The target is the cupin fold metalloprotein WbuC N-terminal domain-containing protein from Pontiella.

Target sequence: MTEKTDYPMALPPPDGPLTAIGEELLAGGKAASRKSPRGRIIQPLHKQGGDLLQRMLNTLQPGSYIRPHRHAPGRGESIVVLSGTLLYLTFTEEGAVDVVLRLKAGAPEFGVDTEGGIWHCFMALEPDTVLFEVKPGPYDAKADKEFAPWAPEEYSPESAAYLGELLDYAAKHHTCISMKWPDEP

Starting minibinder sequence: GISEEEEREEFKEELVSALAQAIIFAYEELMELAESEEDPEKRKEILEEAKETIENGLKKMEKILKD

Predicted complex (target, then binder):
Amino acid sequence: MTEKTDYPMALPPPDGPLTAIGEELLAGGKAASRKSPRGRIIQPLHKQGGDLLQRMLNTLQPGSYIRPHRHAPGRGESIVVLSGTLLYLTFTEEGAVDVVLRLKAGAPEFGVDTEGGIWHCFMALEPDTVLFEVKPGPYDAKADKEFAPWAPEEYSPESAAYLGELLDYAAKHHTCISMKWPDEP
Amino acid sequence: GISEEEEREEFKEELVSALAQAIIFAYEELMELAESEEDPEKRKEILEEAKETIENGLKKMEKILKD
């Protein structure tokens, strides 16, 4: 049994059948993400794990490390940055960084959509970064993500060094989706 | 909009800030581990790892800012 803090992984979904997504709702996630030992927290907008459409707010602080992962084929995902700035990375099968996106609320690029099967991770570049995420349900914690074997575990000493390597790469190789297709010689 | 040079500098600052926070998380974890370690030789090793985390992080920040 671990001795880790039992700070919640998620906030409860908002009550009621209709929720305005605005600054008042976002403030709760921002505050909770600052207190979280993981530096992030989700808030489902779907009321139960059995829902066929998962959508959630995901609030992140800089330095929060999400291990590179992928979703099963057919399980696409969309992310829109509602507040702040996100670095979004994809990886080759061998673990080399492939696509580097800077996604910023109110900027020309502020979201990303991806098919299942693509290795990816993302991290906040600005305090109180809030994402709106949509992905298929139902939720299954065991099948939600396949973690990349070439990347360190979350919250380990190795993760800070690895995060630094990713950020160093991003500083040199900022790219966008509209660049040349990778199949060019 | 801002110029390409301004955008590039803003991006570097964002990356350095994110890296700084990651280093702080790692350092704090190592200091908590050292505080709970009863073996003085193991505690010394953990403290040295904490020092190295800071040193390597600072070098990485300098590298990003230089680009």

All structures and binding outcomes described here are computed predictions, not measurements.

The first mutant carries Gln21Pro, in helix 1 of the binder, where the glutamine rests against target Pro62 and Gly63. The mutation likely favors complex formation, by a large margin, and this mutant becomes the parent sequence. Pro21 keeps the contact with target Pro62, while binder Ala18 gains a backbone hydrogen bond to target Gly63. Proline usually disturbs a helix, but here it may let the main chain settle closer to the target loop.

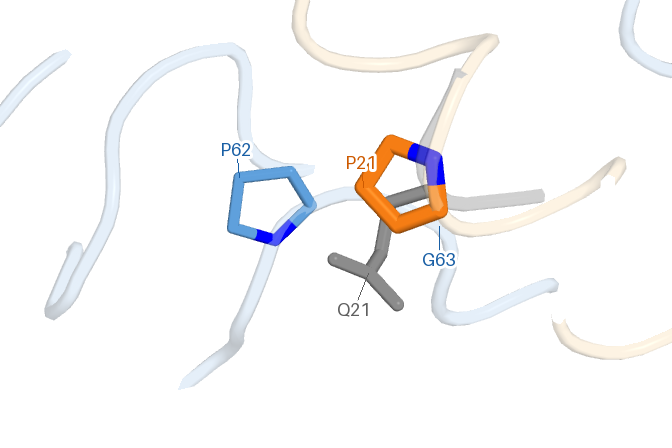
Gln21Pro, with the old side chain in gray, the new one in orange, and target Pro62 and Gly63 in blue. The close-ups each come from a single predicted structure, whose polar contacts are dashed; the description keeps to bonds found in a majority of the models.

Ala18Val enlarges the residue that makes this hydrogen bond and also touches target Leu125. In the prediction, the binder bearing it falls far short of the parent sequence, so alanine stays. Val18 reaches target Leu125 and Leu167 but loses the bond to Gly63, suggesting that a branched side chain holds the backbones apart.

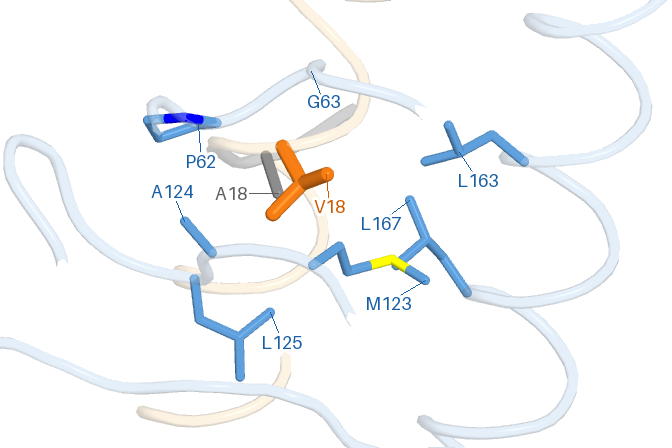
Ala18Val among target Gly63, Leu125, Leu163 and Leu167.

Farther along helix 1, Phe25His changes a ring that lies against target Tyr155. The predicted binding outcome, relative to the parent sequence, is a wash, and the mutation is not kept. His25 leaves the tyrosine and only grazes target Pro37, so the phenylalanine contact probably contributes little.

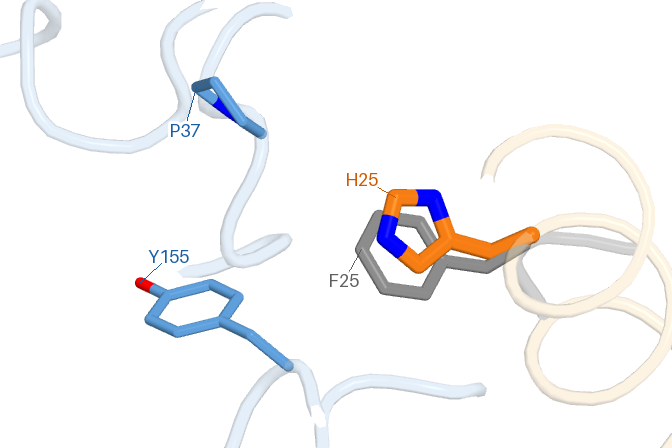
Phe25His with target Pro37 and Tyr155.

The next mutant combines Glu10Gln, Glu29Ile and Leu33Arg, all in helix 1. Binder Glu10 and Glu29 form salt bridges with target Arg102 and Lys4, respectively, while Leu33 has no lasting contact. According to the structural model, the combination increases binding, and it becomes the parent sequence. Ile29 lies along target Tyr155, Ser156 and Pro157, and binder Arg33 and Ala26 also meet that proline. Gln10 only brushes target Arg102. Packing on the loop may outweigh the lost salt bridges, though no single mutation can be credited.

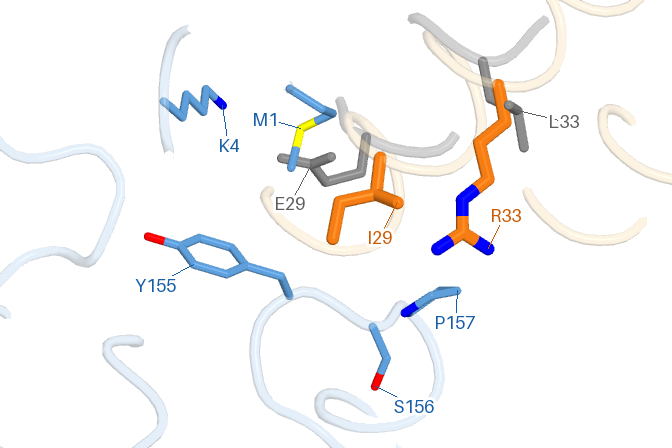
Glu29Ile and Leu33Arg with target Lys4, Tyr155, Ser156 and Pro157.

Glu7Ala shortens a helix 1 residue that pairs with target Arg102, touches Cys176 and hydrogen bonds to Ser178. The mutation likely leaves complex formation about the same, and Glu7 is retained. Ala7 touches only target Met179. The lost polar bonds may be worth little because water competes for the same groups.

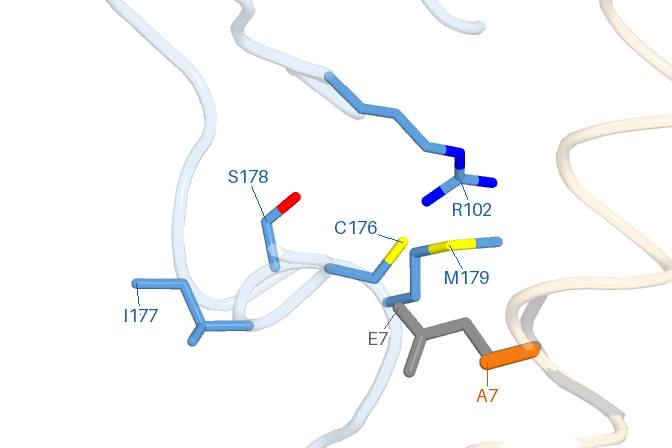
Glu7Ala with target Arg102 and the stretch from Cys176 to Met179.

Phe11Leu, Glu14Asp and Ala22Pro are made together in helix 1. Binder Phe11 sits among target Leu87, Arg102, Leu125, Ala170 and His174; Glu14 pairs with target Arg102 and touches Leu125; and Ala22 meets target Gly63. This binder is predicted to perform far worse than the parent sequence and is set aside. The model cannot place it reliably on the target. A lost ring, a shortened acid and a second proline in the helix are all plausible causes, which this mutant cannot separate.

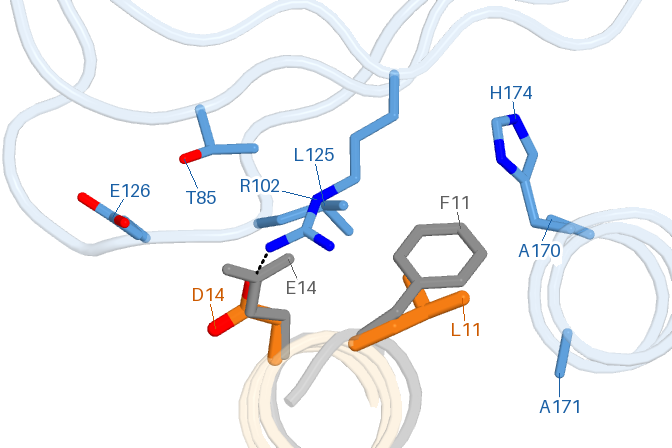
Phe11Leu and Glu14Asp with target Arg102, Leu125, Ala170 and His174.

In helix 2, Ile64Arg replaces a side chain that leans on target Leu167 and Asp168. The computed binding outcome is a large loss, so isoleucine stays. No dependable binding arrangement emerges. Although arginine could in principle pair with the aspartate, the position appears to need nonpolar packing against the leucine.

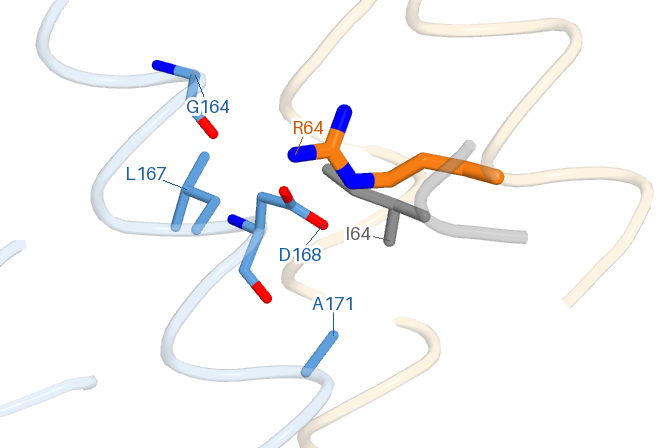
Ile64Arg laid onto the parent's pose, with target Gly164, Leu167, Asp168 and Ala171.

Another mutant joins Phe25Gln, Ile46Leu and Asp67Tyr. Binder Phe25 touches target Tyr155, Ile46 in helix 2 makes no persistent contact, and the terminal Asp67 sits near the like charge of target Asp168. The model predicts increased binding, and all three mutations enter the parent sequence. Tyr67 hydrogen bonds to target Asp168 and lies against it, Ala171 and Lys172. Gln25 still meets target Tyr155, and Leu46 remains out of steady contact. Exchanging charge repulsion for packing at position 67 is an attractive explanation, but that mutation is not tested alone.

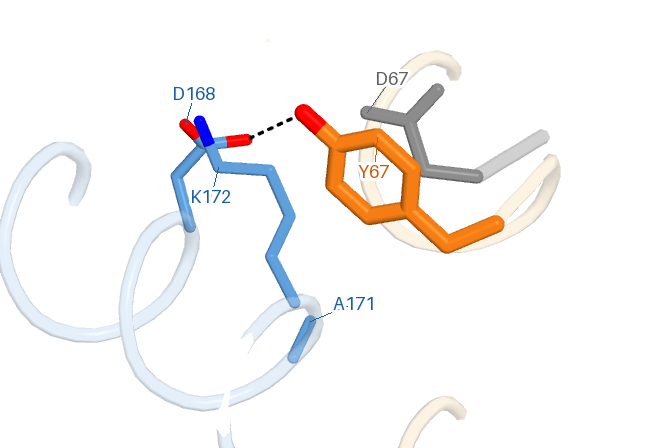
Asp67Tyr with target Asp168, Ala171 and Lys172.

Glu4Pro alters the start of helix 1, where the glutamate touches target Cys176 and Met179. It likely has little effect on complex formation and is not adopted. Pro4 keeps only the methionine contact. The first turn of a helix generally accepts proline, which may explain the tolerance.

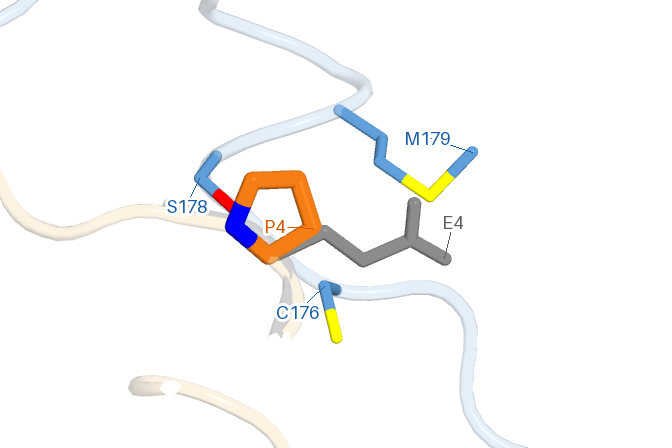
Glu4Pro with target Cys176, Ser178 and Met179.

Phe11Glu, Arg33Val and Ile64Val span both helices. Binder Phe11 occupies the pocket around target Leu87 and Leu125, Arg33 touches target Pro157, and Ile64 meets target Leu167 and Asp168. The modelled binder greatly underperforms the parent sequence, which is unchanged. Its position on the target is uncertain. Burying a carboxylate in a largely nonpolar pocket is the leading suspect, although either valine could contribute.

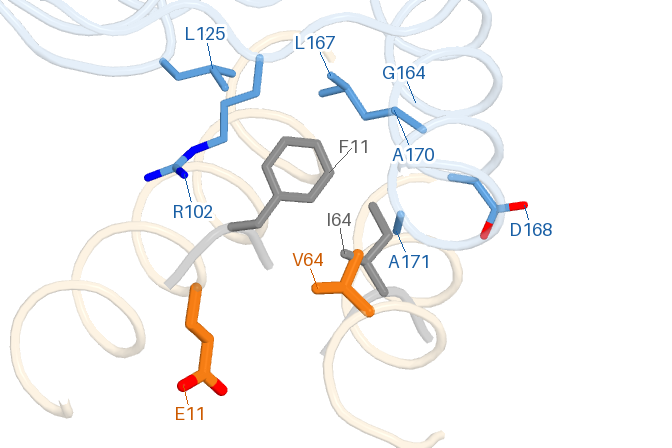
Phe11Glu and Ile64Val laid onto the parent's pose, with target Arg102, Leu125, Leu167 and Asp168.

Leu15Lys changes a helix 1 residue surrounded by target Leu125, Leu167, Ala170 and Ala171. Against the parent sequence, the predicted outcome is a large loss of binding, and leucine is kept. The model finds no convincing complex, probably because these nonpolar neighbors cannot compensate for stripping water from a charged amine.

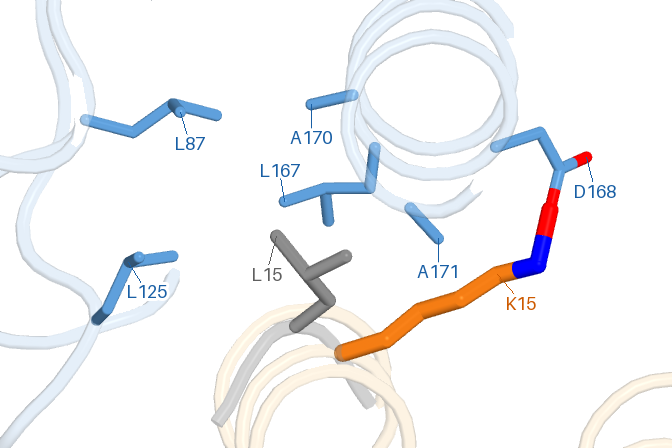
Leu15Lys among target Leu125, Leu167, Ala170 and Ala171.

Phe11Tyr adds a hydroxyl to the binder ring held by target Leu87, Arg102, Leu125, Ala170 and His174. According to the model, binding is essentially unaffected, and phenylalanine remains. Tyr11 still touches target Arg102, Leu125 and Ala170 and hydrogen bonds to the Ala170 backbone, but gives up Leu87 and His174. The pocket seems to accept either ring, with the new bond perhaps offsetting lost packing.

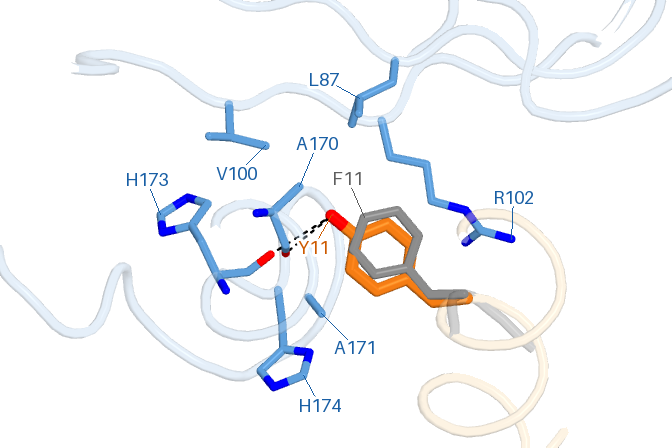
Phe11Tyr with target Leu87, Arg102, Ala170 and His174.

Glu4Met, Glu14Phe and Ala22Leu place large nonpolar groups along helix 1. In the parent, Glu4 touches target Cys176 and Met179, Glu14 pairs with target Arg102 beside Leu125, and Ala22 now faces target Ala160. The combination likely disfavors complex formation strongly and is dropped. Met4 has no stable contact, Phe14 trades the salt bridge for contact with target Leu125 and Glu126, and Leu22 reaches target Tyr65, Ser159, Ala160 and Leu163. Added contact need not help: crowding at position 22 or the missing salt bridge may be responsible.

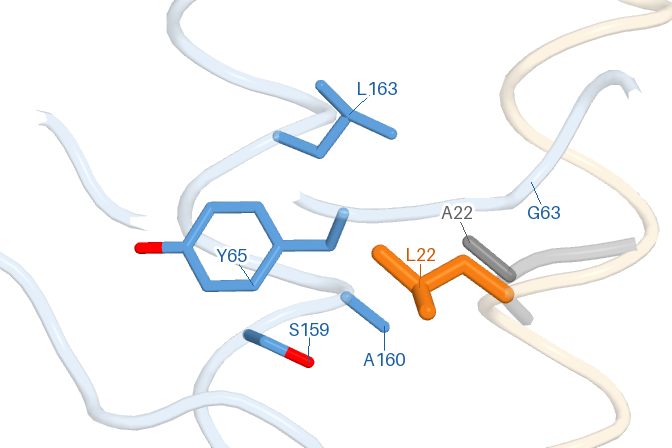
Ala22Leu with target Tyr65, Ser159, Ala160 and Leu163.

Leu15Met, Leu19Ile and Leu30Phe exchange helix 1 leucines for other nonpolar residues. Leu15 sits among target Leu125, Leu167, Ala170 and Ala171, Leu19 covers target Leu163, Gly164 and Leu167, and Leu30 touches target Pro157. The binder bearing them is expected to perform far below the parent sequence, so the leucines stay. Met15 gains target Leu87 but loses Ala171, Ile19 loses target Leu163, and Phe30 remains on the proline. Shape apparently matters as well as hydrophobicity, though the individual effects are unresolved.

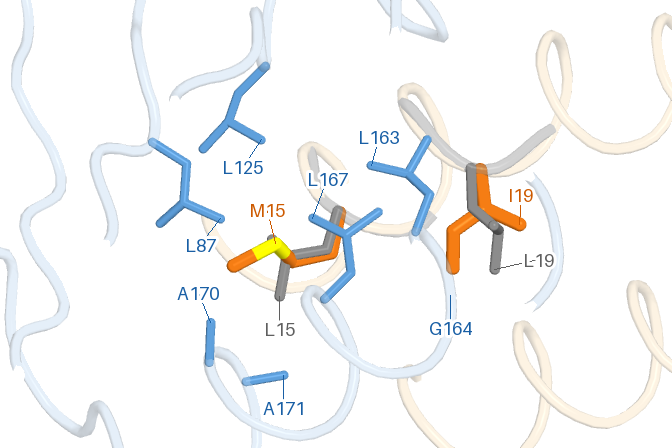
Leu15Met and Leu19Ile with target Leu87, Leu125, Leu163, Leu167 and Ala171.

Arg33Lys keeps the charge of a residue that touches target Pro157 from late in helix 1. The computed binding outcome is a wash, and arginine is retained. Lys33 makes no consistent contact with the target, which suggests that the arginine contact is dispensable.

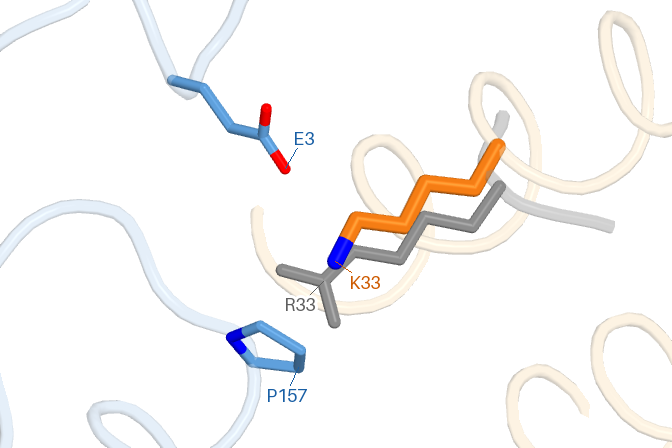
Arg33Lys with target Glu3 and Pro157.

The best design overall carries Glu10Gln, Gln21Pro, Phe25Gln, Glu29Ile, Leu33Arg, Ile46Leu and Asp67Tyr. It is predicted to bind far better than the starting design, and its interface is modelled with confidence.

Final sequence: GISEEEEREQFKEELVSALAPAIIQAYEILMERAESEEDPEKRKELLEEAKETIENGLKKMEKILKY

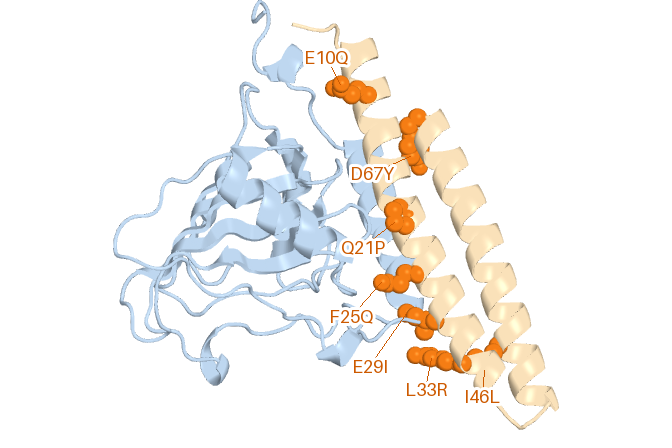
The final complex, with the target in pale blue, the binder in pale orange, and side chains that differ from the start as orange spheres.

For this target, the predictions favor a closely fitted nonpolar core over target Leu125 and the helix bearing Leu163, Leu167 and Ala170. The binder supplies it with phenylalanine or tyrosine at 11, leucines at 15 and 19, and isoleucine at 64. Alanine at 18 and proline at 21 suit a close backbone approach to target Gly63. Combined mutations give less direct support for isoleucine at 29 near target Pro157, tyrosine at 67 beside target Asp168, and keeping binder Glu14 and Ala22. Binder positions 4, 7, 25 and 33 tolerate the single substitutions tried. The predictions argue against charge in the core and added bulk at 18, and against assuming that one nonpolar side chain can stand in for another.